# Side-chain substitutions in a nanobody against archaeal translation initiation factor 1A

The starting design is a nanobody (VHH) that sits against translation initiation factor 1A from Archaea, mainly through CDR2, CDR3 and part of its framework.

Target sequence: MKIRIPKEGEILGEVIGMMGGSRVQVKCSDGKERLCRIPGNIRRFIWVREGDVVVVEPWEIDGDRKGDVKWRYTKVQADWLRRKGYYKD

Starting nanobody: QLQLVESGGGLVQAGGSMRLSCAASGSSDGYADGWHRQAPGKQRELVAAINYDETRYDDSVKGRFTISRDNTKNTVYLQMNSLKVEDTAVYYCARINVGDPDYEYWGQGTQVTVSS

The two are predicted to dock like this:
Amino acid sequence: MKIRIPKEGEILGEVIGMMGGSRVQVKCSDGKERLCRIPGNIRRFIWVREGDVVVVEPWEIDGDRKGDVKWRYTKVQADWLRRKGYYKD
Amino acid sequence: QLQLVESGGGLVQAGGSMRLSCAASGSSDGYADGWHRQAPGKQRELVAAINYDETRYDDSVKGRFTISRDNTKNTVYLQMNSLKVEDTAVYYCARINVGDPDYEYWGQGTQVTVSS
């Protein structure tokens, strides 16, 4: 099972709301909630739903409140990340 | 170089079934796969996606289409049942690298025509 490990500057979070317009609210592991956009390349392969664990790249400006979704984990992958200490929810 | 080749398209009566295949060259590990379609005059849309152990579907095909993957053959399938005229489109398989999602690969497409 190949699992994407978050890169430097990326953070994990759980989707807590669908906001329309390819945007989701994400509760991130640093305690911040971010309104995140889902870029076109992600949308072409990955539908994101409430409850999904996602990778977030906070924006350079307003990054405490805004970010981009960079990937979505399956439930099995998210459980693995928790067990290995990569994700604290 | 990764190549994707679709097959299985053609003409089918409404209510019928068809299975599309997407054979990939190279490694099967590290990718998420999807089937897209483009009907005349419309934008290309994702209809089914598979990532590791999860499948997801567009609402218009849910319950009728099934995506699956055979990693030993490096082949992705789309089983289409209860076909409707509105399913008429060119169907494309596509693949994205999990580790580097800026690298997308697309097949050339296969025509599916559903007649009433």

All structures and binding effects here are model predictions, and experiments might show something different. Residues are numbered sequentially along each chain, not by an antibody scheme.

Three aromatic target residues lie in the interface: F45 meets binder L46, A94, I96 and E104; W47 meets binder L46, R56 and D58; and W71 meets binder A32 and V98. Binder E54, R56 and E104 form salt bridges with target R72, D52 and R44, respectively, and binder H36 hydrogen-bonds to the backbone of target R44. Each trial makes one substitution in the incumbent, the best design so far, and is judged against it.

## Trial 1: R56Y

R56 in CDR2 pairs with target D52, hydrogen-bonds to the backbone of target W47 and lies against target W47, R49 and R72. With tyrosine here, the design is a poorer predicted binder and is set aside. No reliable pose emerges, but the lost salt bridge may outweigh any relief from the two nearby target arginines.

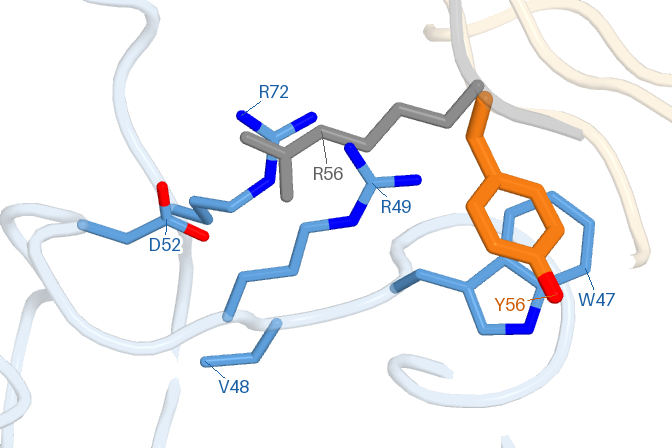
R56Y laid onto the earlier design's pose, with the old side chain in gray, the new one in orange and target W47, R49, D52 and R72 in blue. Only one of the repeated predictions is pictured each time, with dashes for its possible hydrogen bonds; the discussion ignores those that don't recur across predictions.

## Trial 2: E54N

Asparagine replaces E54 in CDR2, which forms a salt bridge with target R72, touches target T74 and hydrogen-bonds to the backbone of target K75. The substitution is expected to reduce affinity, so E54 stays. The variant cannot be placed with confidence; a shorter, neutral side chain probably cannot serve both polar partners.

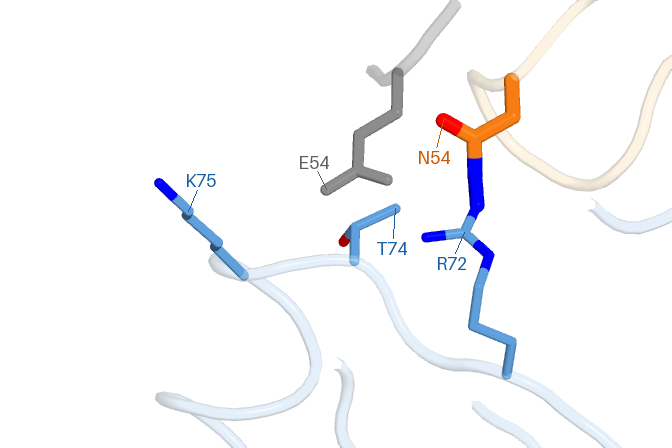
E54N with target R72, T74 and K75.

## Trial 3: P101L

P101 in CDR3, whose backbone hydrogen-bonds to target N41, becomes leucine. The variant is a better predicted binder and becomes the incumbent. L101 rests on target W71, and binder W106 gains contact with target R44. Covering the indole ring with an aliphatic side chain probably helps, although removing proline may also let the loop settle differently.

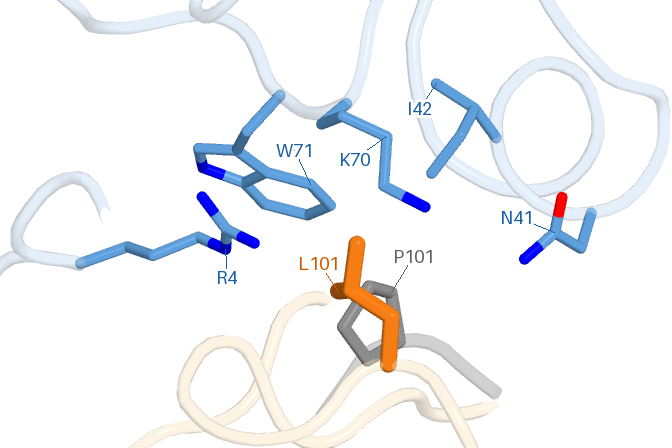
P101L with target R4, N41, I42, K70 and W71.

## Trial 4: R56Y

Tyrosine replaces R56 in the incumbent carrying L101, where the arginine still engages target W47, R49, D52 and R72. The result is a much poorer predicted binder, and R56 is retained. The pose is again uncertain. Both backgrounds suggest that an aromatic ring cannot replace arginine's charge and hydrogen bonding here.

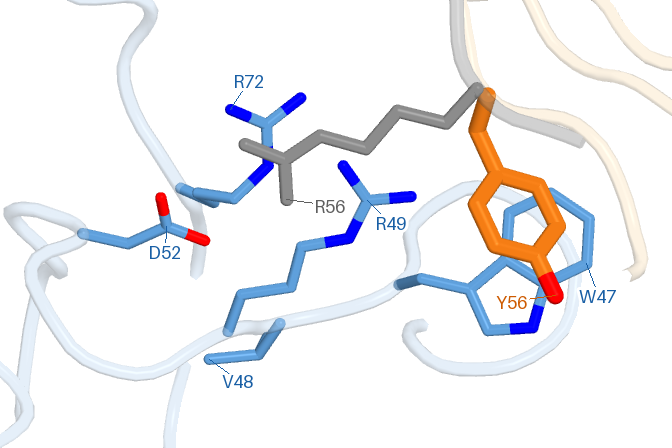
R56Y laid onto the earlier design's pose, with target W47, R49, D52 and R72.

## Trial 5: I96V

I96 in CDR3 touches both F45 and W71 of the target. Shortening it to valine is expected to reduce affinity, and the incumbent stands. V96 reaches only F45, and binder A32 also loses W71, while binder V98 gains target R4. Isoleucine's extra carbon appears useful for spanning the two rings.

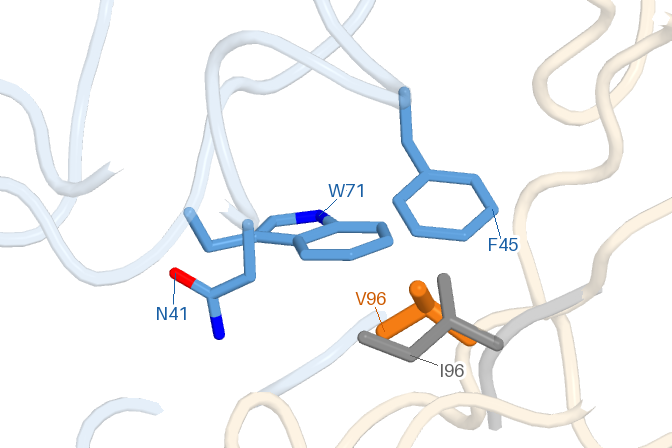
I96V with target N41, F45 and W71.

## Trial 6: Y52D

Y52 in CDR2, which lies against target M1, becomes aspartate. This variant is a much poorer predicted binder and is dropped. Without a dependable pose the cause is unclear, though exchanging a broad ring for a small charged group may remove packing that this incumbent needs.

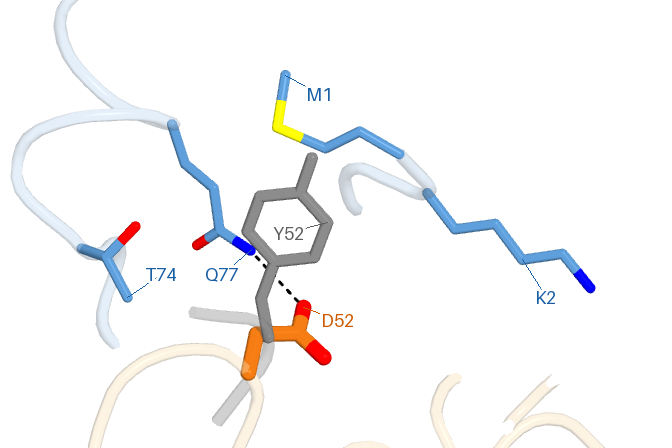
Y52D with target M1, K2, T74 and Q77.

## Trial 7: G99L

Leucine replaces G99 in CDR3, which only grazes target K7. The substitution is expected to enhance affinity greatly and joins P101L in the incumbent. L99 lies against target R4. Arginine has a nonpolar stretch below its charged tip, and leucine plausibly buries surface there that glycine leaves exposed.

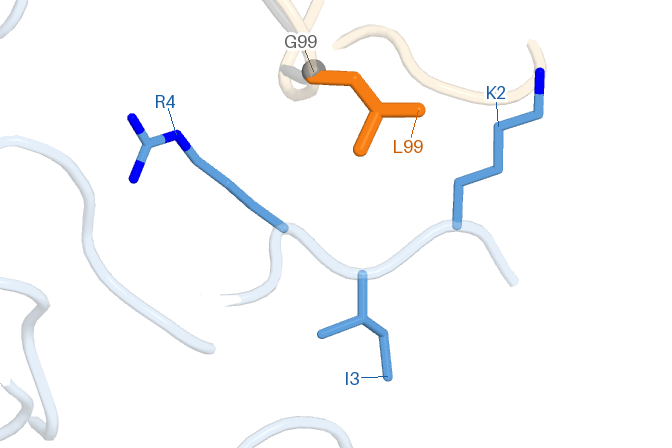
G99L with target K2, I3 and R4.

## Trial 8: I96A

I96, still spanning target F45 and W71, becomes alanine. A much poorer predicted binder results, so isoleucine stays. A96 keeps only F45. Binder A49 loses target W47 and binder D53 loses target T74 and V76, although binder V98 gains target K2. As with valine, the side chain seems too short, and here the disturbance extends to CDR2.

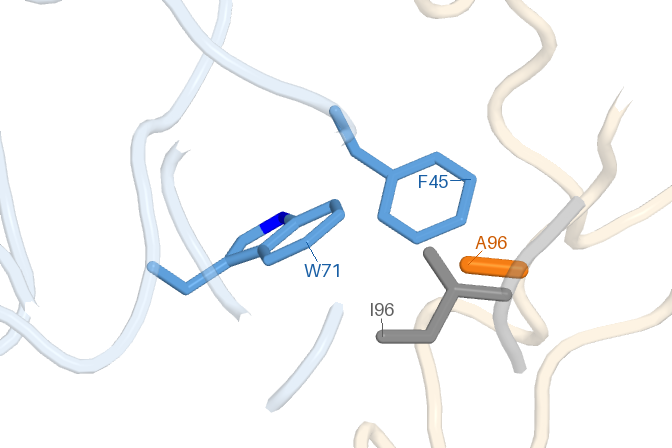
I96A with target F45 and W71.

## Trial 9: D53I

D53 in CDR2 hydrogen-bonds to target T74 and touches target V76. Isoleucine in its place is expected to reduce affinity sharply and is not kept. The model gives no trustworthy pose. A branched nonpolar side chain cannot make that hydrogen bond and may also suit the shape of the loop poorly.

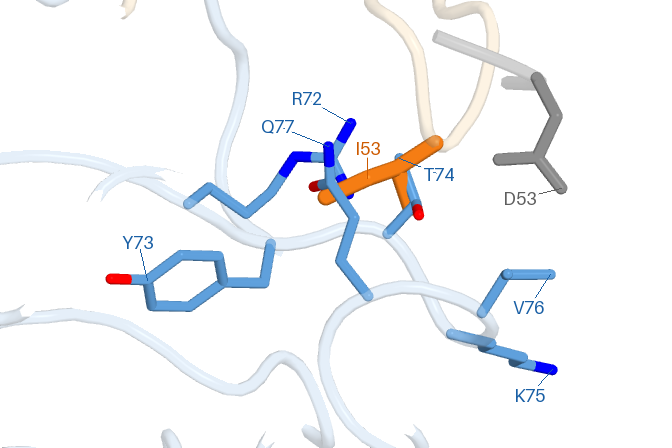
D53I laid onto the earlier design's pose, with target R72 through Q77.

## Trial 10: D29E

D29 in CDR1, which touches target K2, is lengthened to glutamate. Predicted affinity is essentially unchanged, and the incumbent keeps D29. E29 touches the same lysine and carries the same charge, suggesting that this contact tolerates either length.

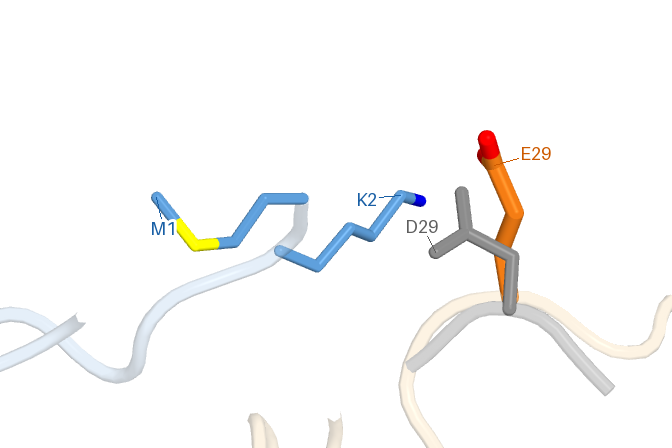
D29E with target M1 and K2.

## Trial 11: Y52A

Alanine replaces binder Y52, which now contacts target M1, V76 and Q77. The variant is a poorer predicted binder, so tyrosine remains. A52 makes only glancing contact with target T74 and Q77. A methyl group probably gives up the ring's packing without offering another interaction in return.

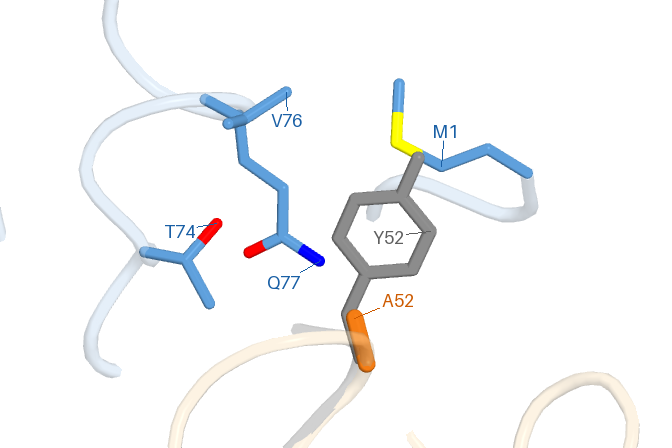
Y52A with target M1, T74, V76 and Q77.

## Trial 12: N51L

N51 in CDR2 hydrogen-bonds to the backbone of target R72. With leucine here, the design is a better predicted binder, and the substitution is carried forward. L51 fits against target W71, R72 and T74, while binder D53 loses its hydrogen bond to T74 and its contact with target V76. The added nonpolar packing apparently outweighs both lost hydrogen bonds.

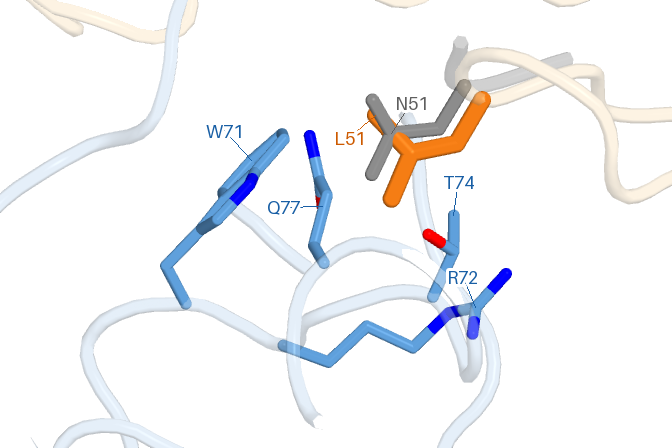
N51L with target W71, R72, T74 and Q77.

## Trial 13: L51S

Serine replaces the new L51, which contacts target W71, R72 and T74. This is expected to reduce affinity greatly, and leucine stays. S51 merely brushes T74. Both polar residues seen here fare worse than leucine, supporting the inference that the site rewards nonpolar bulk.

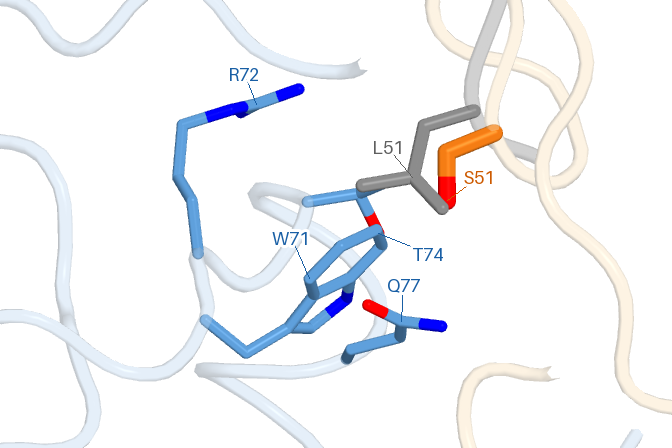
L51S with target W71, R72, T74 and Q77.

## Trial 14: I96Y

Binder I96, in contact with target F45 and W71, becomes tyrosine. The variant is a much poorer predicted binder and is discarded. Y96 touches both rings and adds a hydrogen bond to target N41, but binder A32 loses W71. The larger side chain may crowd the site; together with valine and alanine, it points to a narrow size preference.

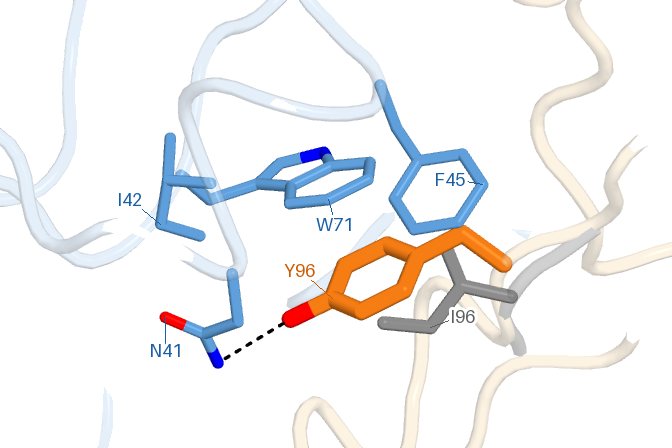
I96Y with target N41, I42, F45 and W71.

## Trial 15: G30A

G30 in CDR1, in marginal contact with target K2, becomes alanine. The added methyl group is expected to reduce affinity substantially, so glycine is retained. A30 has no consistent target contact. Binder A32, L46 and Y52 lose target W71, F45 and V76, respectively, while Y52 gains a hydrogen bond to the K2 backbone. Direct contacts do not explain the result; glycine may permit a loop shape that seats the rest of the interface.

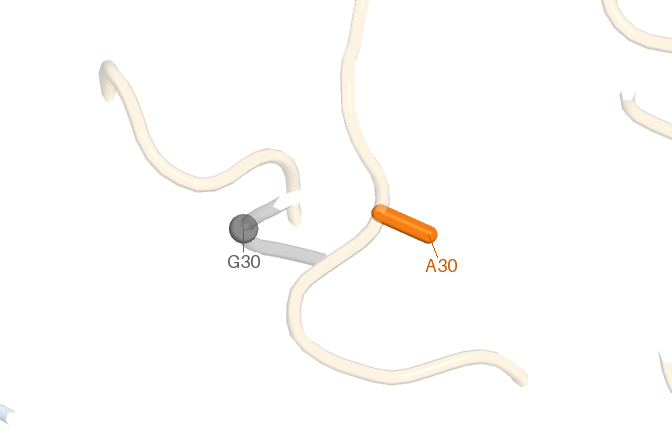
G30A with the old binder laid onto the new pose and no target residue close enough to be drawn.

## Trial 16: L99W

Tryptophan replaces binder L99, which now lies against target K2 and R4. This yields a much poorer predicted binder, and L99 remains. W99 keeps both contacts and adds target I3, while binder Y52 shifts from target M1 and V76 to target T74 and Q77. The bulky ring may displace the start of the target chain at a cost to neighboring packing.

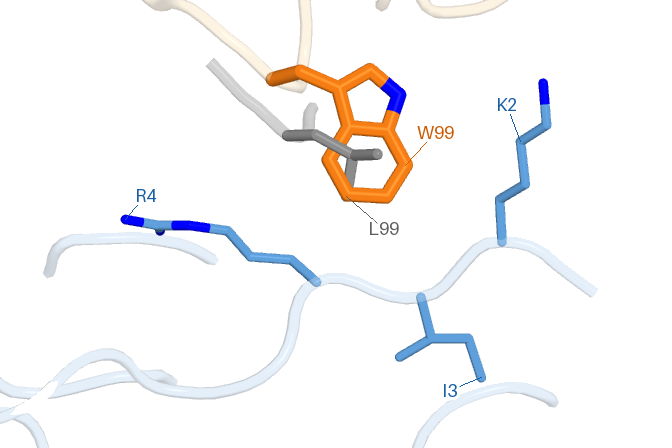
L99W with target K2, I3 and R4.

## Trial 17: E104D

E104 in CDR3 forms a salt bridge with target R44 and touches target F45. Shortening it to aspartate leaves predicted affinity about the same, and E104 stays. D104 keeps F45 but loses the bridge, and binder L99 loses target R4. Binder D53 regains target T74 and V76, and binder Y52 gains target Q77. These gains may compensate, or the bridge may contribute little.

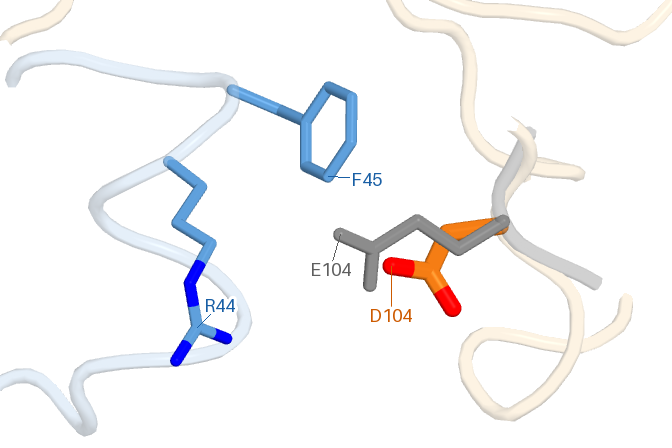
E104D with target R44 and F45.

## Trial 18: Y52D

Aspartate replaces binder Y52, which touches target M1 and V76 in the incumbent carrying L51, L99 and L101. The variant is a comparable predicted binder, and the incumbent is retained. The new aspartate hydrogen-bonds to target Q77; binder V98 gains target K2, and binder L99 loses target R4. The contrast with trial 6 suggests that L51 and L99, both added since, make the ring less necessary, with the new hydrogen bond offering compensation that alanine cannot.

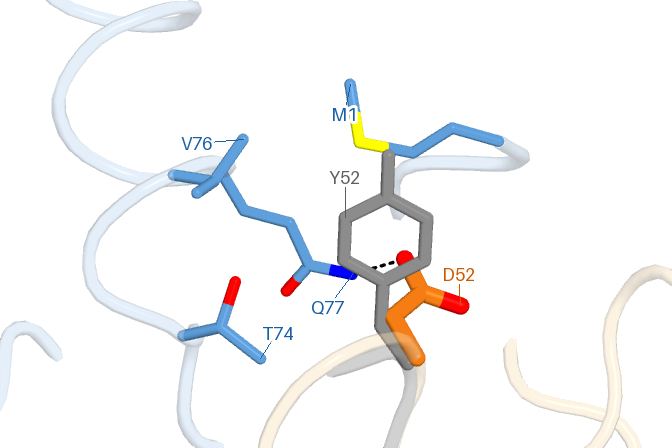
Y52D with target M1, T74, V76 and Q77.

## The final design: N51L, G99L and P101L

The best design overall comes from trial 12. It carries three new leucines, has a confidently modelled interface and is a much better predicted binder than the starting nanobody.

Final sequence: QLQLVESGGGLVQAGGSMRLSCAASGSSDGYADGWHRQAPGKQRELVAAILYDETRYDDSVKGRFTISRDNTKNTVYLQMNSLKVEDTAVYYCARINVLDLDYEYWGQGTQVTVSS

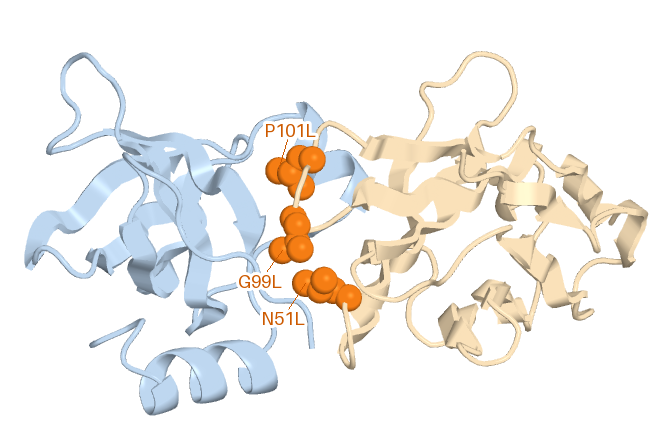
The whole final complex, with the target in pale blue, the binder in pale orange and the side chains that differ from the start as orange spheres.

The predictions favor medium-sized aliphatic side chains around target W71 and the start of the target chain. Binder L51 and L101 both contact W71, I96 spans it and target F45, and L99 lies along target K2 and R4. Fit appears to matter more than added contacts: smaller residues at binder positions 51 and 96 are disfavored, as are the large aromatics tried at 96 and 99.

In CDR2, the predictions favor keeping the charges of E54, paired with target R72, and R56, paired with target D52. They also favor aspartate over isoleucine at binder position 53, tested only before N51L, and glycine over alanine at position 30 in CDR1. Either acidic residue serves at binder positions 29 and 104. Tyrosine is the safest choice at binder position 52, where alanine is disfavored and aspartate is tolerated only in the background with all three new leucines.